Side-chain swaps in a nanobody designed against Microcystis HigA

Target, killer suppression protein HigA from Microcystis: MDIVFKEKKFENECNSQRSLKKQYGEKMAKKIRQRLDDLKAVIVLEEMRSLPGRCHELLYNRAGQLSLDLVHPLRLIFEPANIPIPQKADGGIDWKKVTAVVIIGIDDTHD

Starting binder, a 125-residue nanobody: QVQLVESGGGSVQAGGSLRLSCAASGKTYEIKAMGWFRQAPGKEREGVAALSTDDGSTYYADSVKGRFTVSLDNAKNTVYLQMNSLKPEDTALYYCAASRYATVSKSSFKLFPYWGQGTQVTVSA

The site on HigA comprised strand residues Asp2, Val4, Phe5, Ala100 and Val102, loop residues Lys6, Glu7, Ala81 and Ile83, and helix residues Lys8, Glu11 and Asn12. Numbering is sequential along each chain and follows no antibody convention. All structures and binding effects described here were predicted by computation, and none was measured.

The binder made most of its contacts through CDR3. Its Ala102 and Thr103 hydrogen-bonded to the target backbone, while Tyr101, Leu111 and Pro113 covered nonpolar surface. Binder Lys110 and Lys32 formed salt bridges with target Asp2 and Glu7, respectively. Each trial was compared with the baseline, the best design so far, which was initially the starting nanobody.

Trial 1. Swapping Thr103 to His and Lys110 to Asn, both in CDR3, gave a design that scored far below the baseline. Thr103 had rested against target Val4 and hydrogen-bonded to Glu11 and the Phe5 backbone, while binder Lys110 had paired with target Asp2. The variant could not be placed reliably. Histidine's bulk or the lost positive charge could have been responsible.

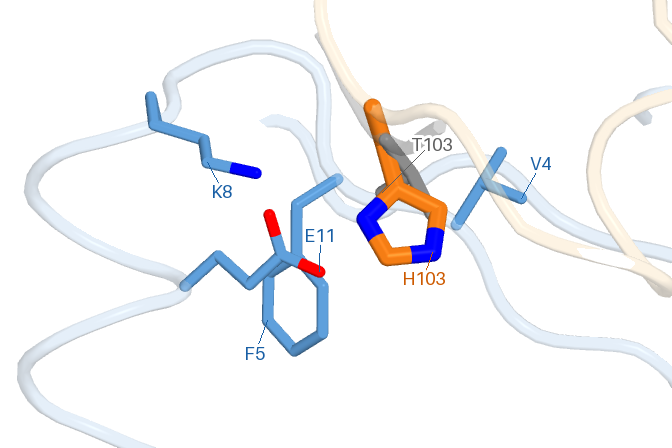
Binder Thr103 to His, with the old side chain gray, the new one orange, and target Val4, Phe5, Lys8 and Glu11 blue. These views use one predicted model apiece and draw its polar contacts as dashes; the text counts only contacts that most of the models share.

Trial 2. With Asp54 to Asn in CDR2 and Phe112 to His in CDR3, the modelled interface deteriorated sharply. Asp54 had lain against target Lys8 and hydrogen-bonded to its backbone, despite the nearby negative charge of Glu7. Binder Phe112 had only grazed target Ile83. Asparagine might have been expected to ease the repulsion, but no dependable complex emerged, and the cause remained unclear.

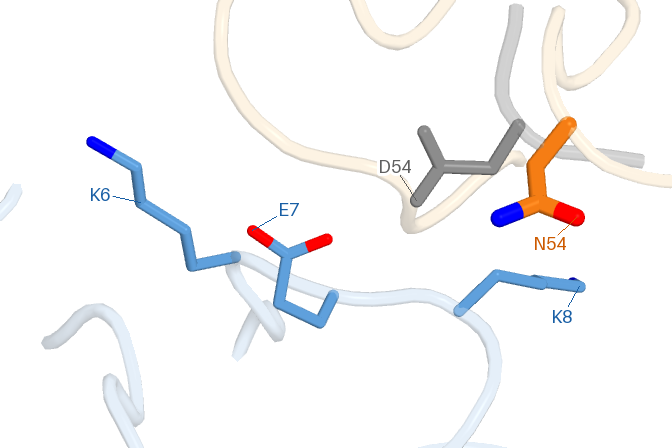
Binder Asp54 to Asn beside target Lys6, Glu7 and Lys8.

Trial 3. Pro113 to Gly, in CDR3, was far inferior by the score. The proline ring had sat against target Ile83, and the variant's position was uncertain. Glycine removes that nonpolar surface and frees the backbone, so both packing and loop shape may have suffered.

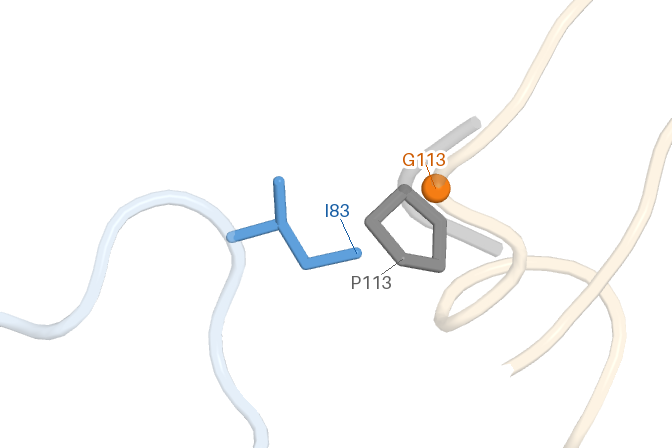
Binder Pro113 to Gly beside target Ile83.

Trial 4. The CDR3 swap Tyr101 to Gly scored far below the baseline. Tyrosine had covered target Val4 and Val102, and without it no convincing binding mode was predicted. This suggested that the two valines needed a sizeable nonpolar partner.

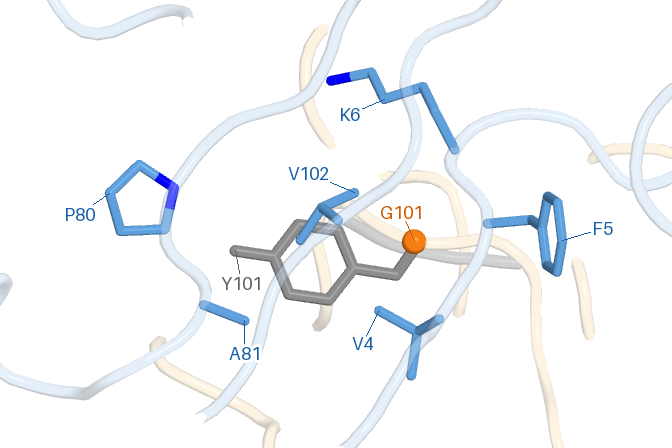
Binder Tyr101 to Gly among target residues including Val4, Ala81 and Val102.

Trial 5. Changing Thr103 to Met in CDR3 made the modelled interface deteriorate severely. The new contacts could not be established. Methionine is longer than threonine and has no hydroxyl, so it probably could not preserve the hydrogen bonds to target Glu11 and the Phe5 backbone.

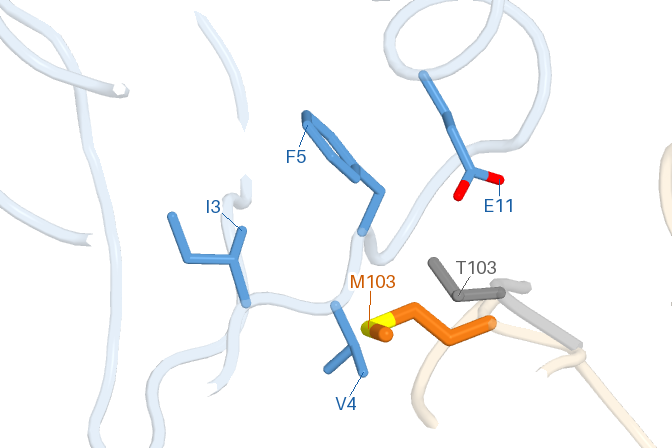
Binder Thr103 to Met, overlaid on the earlier design's pose, with target Ile3, Val4, Phe5 and Glu11.

Trial 6. Ser52 to Gln in CDR2, together with Ser107 to Gly in CDR3, was greatly inferior by the score. The serines had only brushed target Lys8 and Asp2, respectively, yet the variant had no well-defined placement. Such light contacts did not explain the loss.

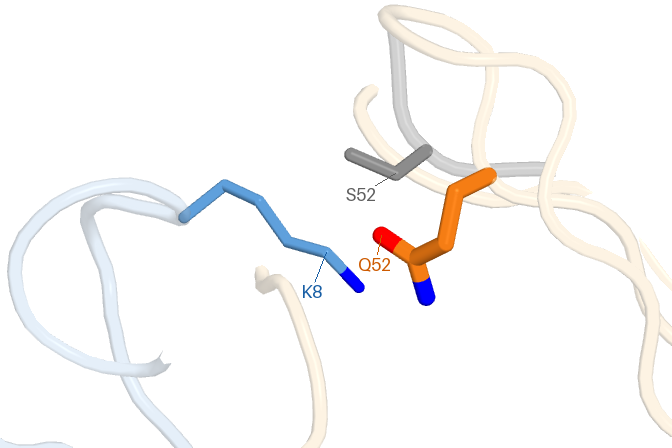
Binder Ser52 to Gln near target Lys8.

Trial 7. A design carrying Asp55 to Phe in CDR2 and Ala102 to Thr in CDR3 scored far below the baseline. Asp55 had leaned on target Lys8. Binder Ala102 had fitted against target Glu7 and Lys8 while pairing its backbone with Phe5 and Lys6. No trustworthy arrangement was found. A branched threonine may have crowded that pairing, or the loss of an acid beside the lysine may have mattered.

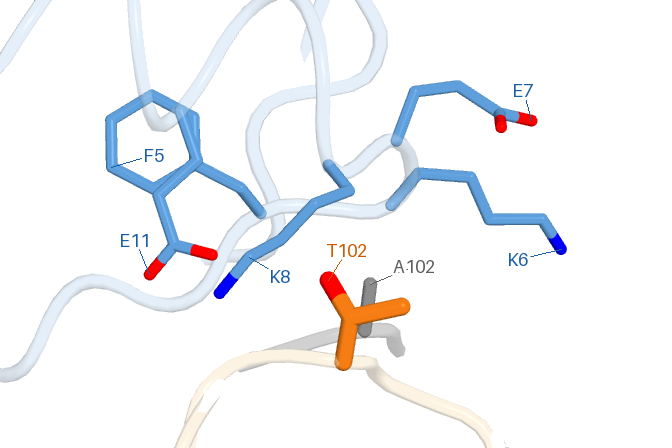
Binder Ala102 to Thr with target Phe5, Lys6, Glu7, Lys8 and Glu11.

Trial 8. After the CDR2 swaps Ser52 to Asn and Ser57 to Lys, the modelled interface deteriorated greatly. Both serines had been at the fringe of target Lys8, and the contacts of their replacements were unresolved. Added bulk or a positive charge near that lysine was a possible cause.

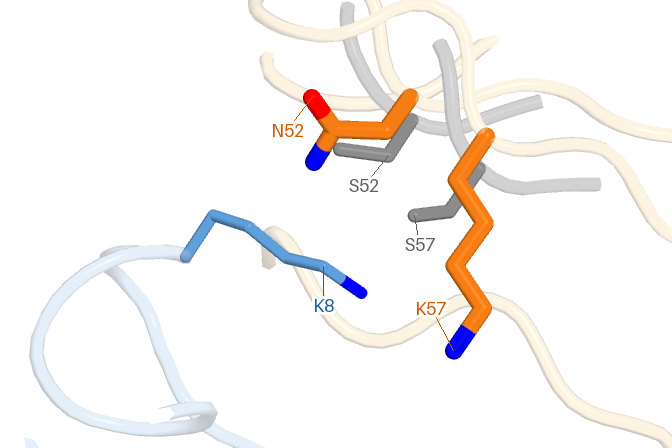
Binder Ser52 to Asn and Ser57 to Lys around target Lys8.

Trial 9. Asp54 to Asn in CDR2, this time with Ser108 to Lys in CDR3, was far inferior by the score. Asp54 had held target Lys8, whereas binder Ser108 had scarcely reached target Val4. The variant gave no reliable complex. Both designs containing Asn54 had now fared poorly, which cast suspicion on that swap without isolating it.

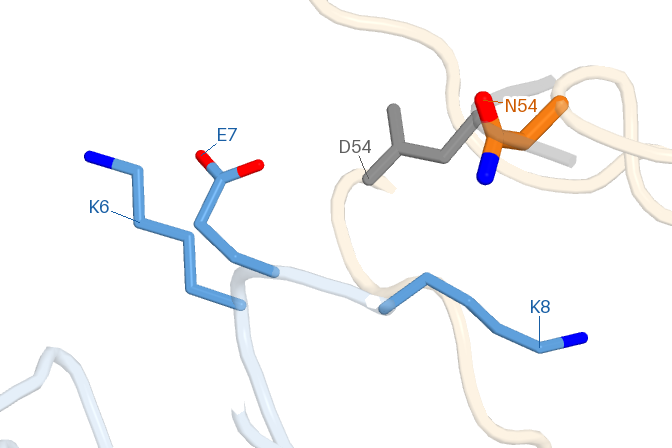
Binder Asp54 to Asn with target Lys6, Glu7 and Lys8.

Trial 10. Combining Ser52 to Asp in CDR2 with Tyr101 to Arg in CDR3 produced a design that scored far below the baseline. Its orientation on the target was uncertain. Ser52 had made only marginal contact with target Lys8, while binder Tyr101 had covered target Val4 and Val102. Charged arginine plausibly suited those valines poorly, although the aspartate could also have contributed.

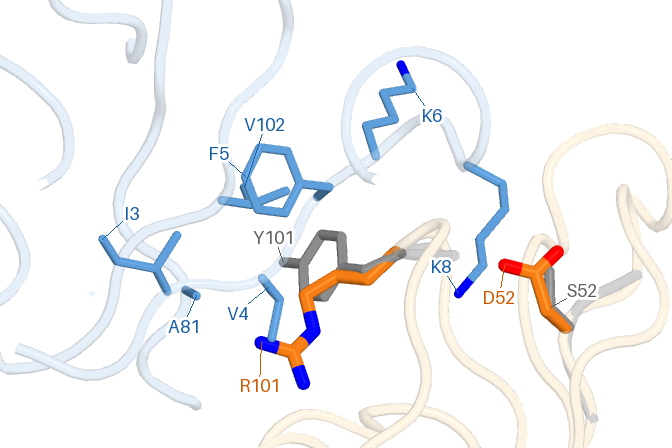
Binder Tyr101 to Arg and Ser52 to Asp, overlaid on the earlier design's pose, with target residues including Val4, Lys8 and Val102.

Trial 11. With Asp55 to Arg alone in CDR2, the modelled interface deteriorated steeply. Aspartate had lain against target Lys8, and the arginine variant could not be positioned with confidence. Reversing the charge next to a lysine probably introduced repulsion.

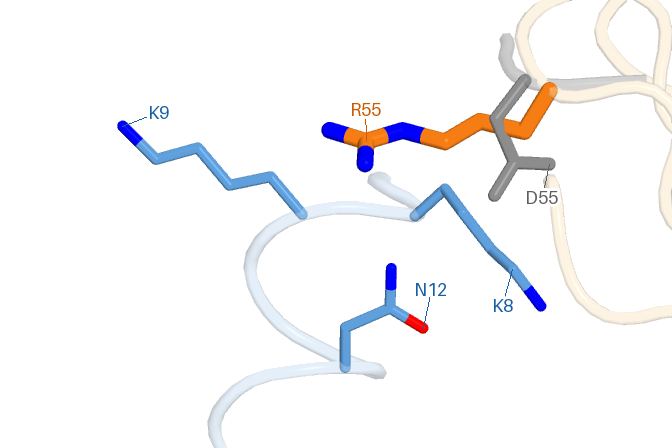
Binder Asp55 to Arg near target Lys8, Lys9 and Asn12.

Trial 12. Ser108 to Arg, in CDR3, proved much inferior by the score. The serine had only skimmed target Val4, and no dependable structure showed the arginine's contacts. As with lysine in trial 9, a long, charged side chain may have been hard to accommodate beside this nonpolar surface.

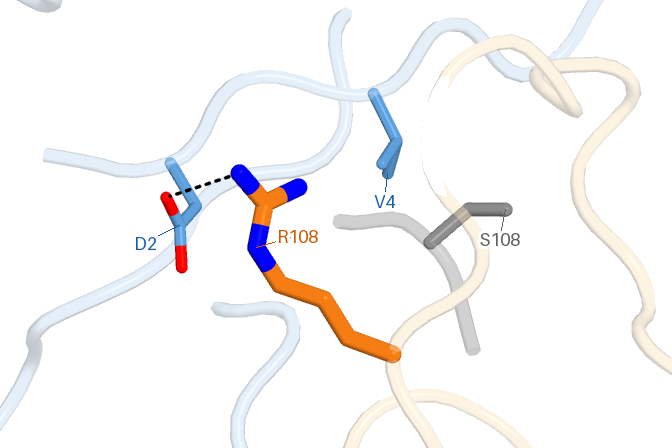
Binder Ser108 to Arg near target Asp2 and Val4.

Trial 13. Glu30 to Ser in CDR1, combined with Tyr101 to Phe in CDR3, scored above the baseline, and both swaps were carried forward. Position 30 had no persistent target contact before or after. Phenylalanine kept the packing against target Val4 and Val102, so the tyrosine hydroxyl appeared dispensable. A less polar ring may have suited the valines, but the unchanged contacts did not reveal which swap helped.

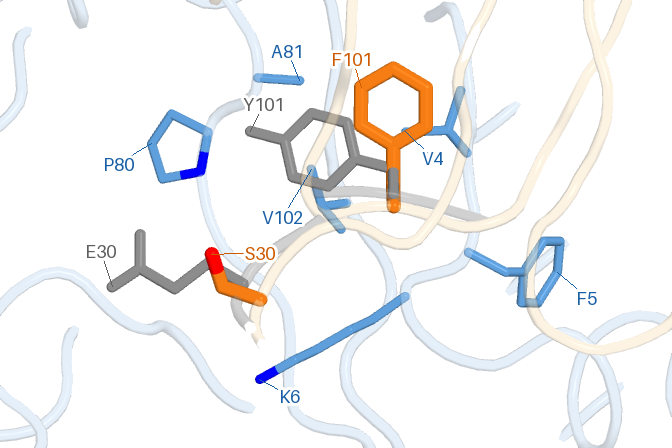
Binder Tyr101 to Phe and Glu30 to Ser, with target residues including Val4, Lys6 and Val102.

Trial 14. On swapping Arg100 to Glu in CDR3, the modelled interface improved, and this design became the baseline. Arginine had made little contact with target Lys6. Glutamate formed a salt bridge with that lysine and also hydrogen-bonded to it through its own backbone. Replacing a like charge with a complementary one was the likely source of the gain.

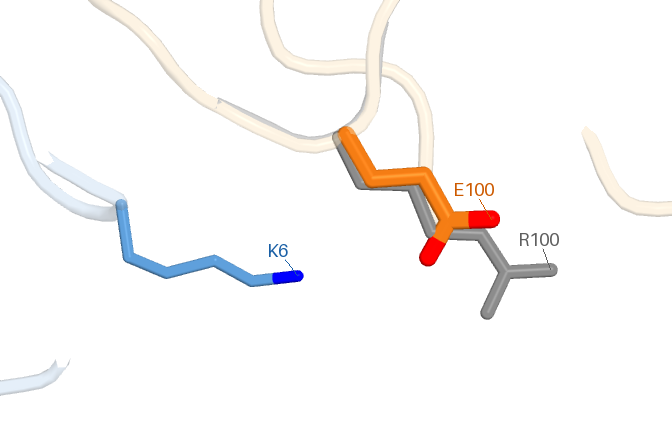
Binder Arg100 to Glu beside target Lys6.

Trial 15. Lys32 to Tyr in CDR1 and Thr103 to Ser in CDR3 together scored far below the new baseline. Tyr32 lay against target Lys6, giving up the salt bridge to Glu7. Binder Ser103 still touched target Val4 and hydrogen-bonded to Glu11 and the Phe5 backbone. However, it lost the packing against Glu11 and a backbone-to-backbone bond with Phe5 present in the baseline. Losses at either position may have outweighed any relief as binder Asp54 ceased to lie close to target Glu7.

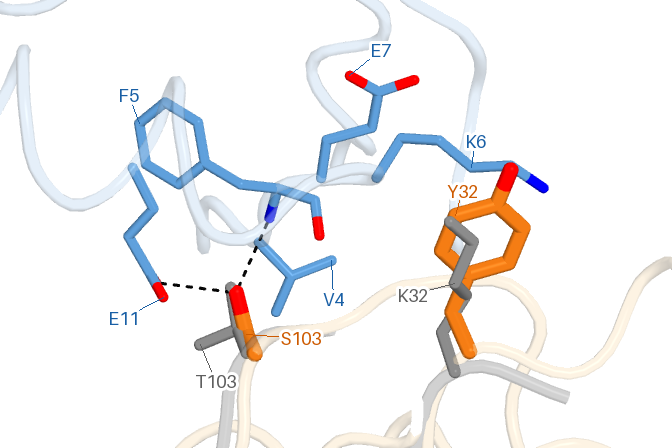
Binder Thr103 to Ser and Lys32 to Tyr with target Val4, Phe5, Lys6, Glu7 and Glu11.

Trial 16. The pairing of Lys32 to Arg in CDR1 with Ser108 to Asn in CDR3 was far inferior by the score. Lys32 had bridged to target Glu7, and binder Ser108 had lightly touched target Val4. Although arginine preserved the charge, no credible placement resulted. The larger size of either replacement may have interfered.

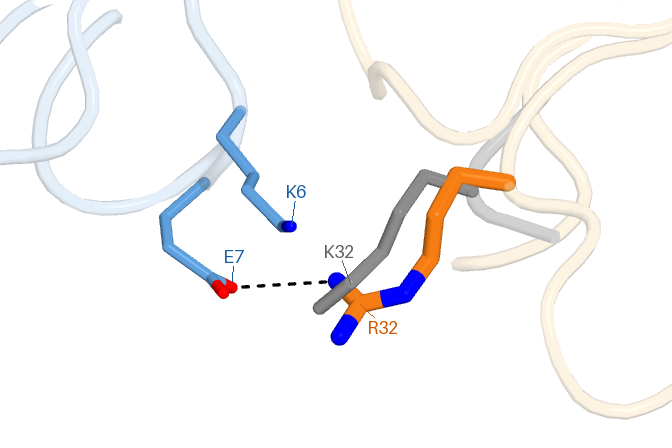
Binder Lys32 to Arg near target Lys6 and Glu7.

Trial 17. With Ser52 to Pro and Ser57 to Thr in CDR2, the design scored about level with the baseline, and neither swap was kept. Both serines had grazed target Lys8. Pro52 settled against it, whereas Thr57 made no lasting contact, and binder Asp54 lost its packing and hydrogen bond with that lysine. The gains and losses may have cancelled.

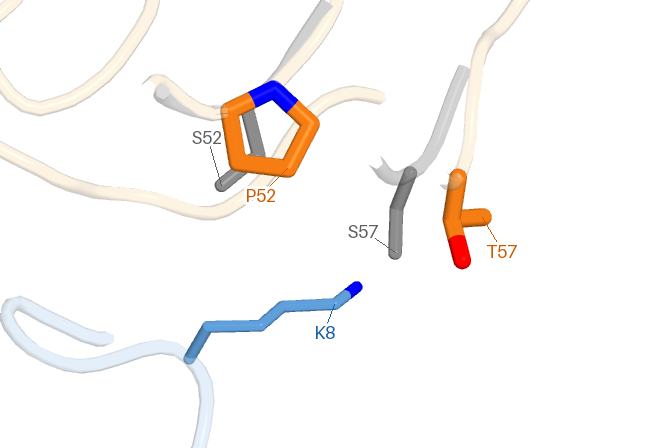
Binder Ser52 to Pro and Ser57 to Thr around target Lys8.

The best design came from trial 14 and carried Glu30 to Ser, Arg100 to Glu and Tyr101 to Phe. It scored far above the starting nanobody, and its interface was predicted with confidence.

Final sequence: QVQLVESGGGSVQAGGSLRLSCAASGKTYSIKAMGWFRQAPGKEREGVAALSTDDGSTYYADSVKGRFTVSLDNAKNTVYLQMNSLKPEDTALYYCAASEFATVSKSSFKLFPYWGQGTQVTVSA

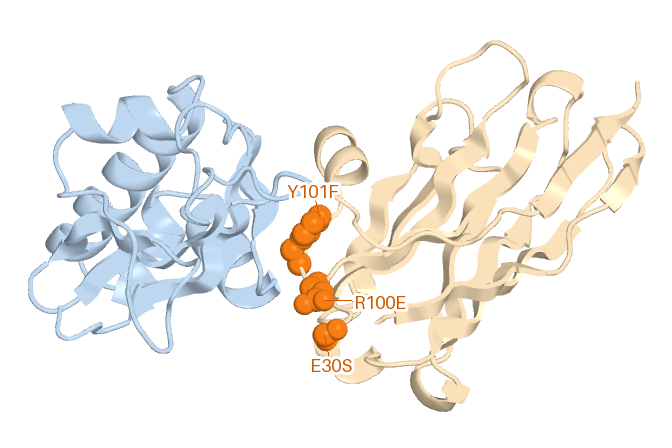
The whole final complex, with the target pale blue, the binder pale orange and the side chains that differ from the start as orange spheres.

Overall, the predictions favored a CDR3 that paired with the target backbone at Phe5 and Lys6, using a small alanine at binder position 102 and a threonine at 103 that also engaged target Val4 and Glu11. They favored nonpolar cover from an aromatic ring at 101 over target Val4 and Val102, binder Leu111 over target Val4, Ala81 and Ala100, and binder Pro113 against target Ile83. Leu111 was never varied.

Around this core, the preferred design matched charges: binder Glu100 with target Lys6, binder Lys32 and Lys110 with target Glu7 and Asp2, and binder Asp54 and Asp55 beside target Lys8. Of these, only positions 100 and 55 were tested alone. The predictions most directly disfavored glycine at 101 or 113, methionine at 103, and arginine at 55 or 108.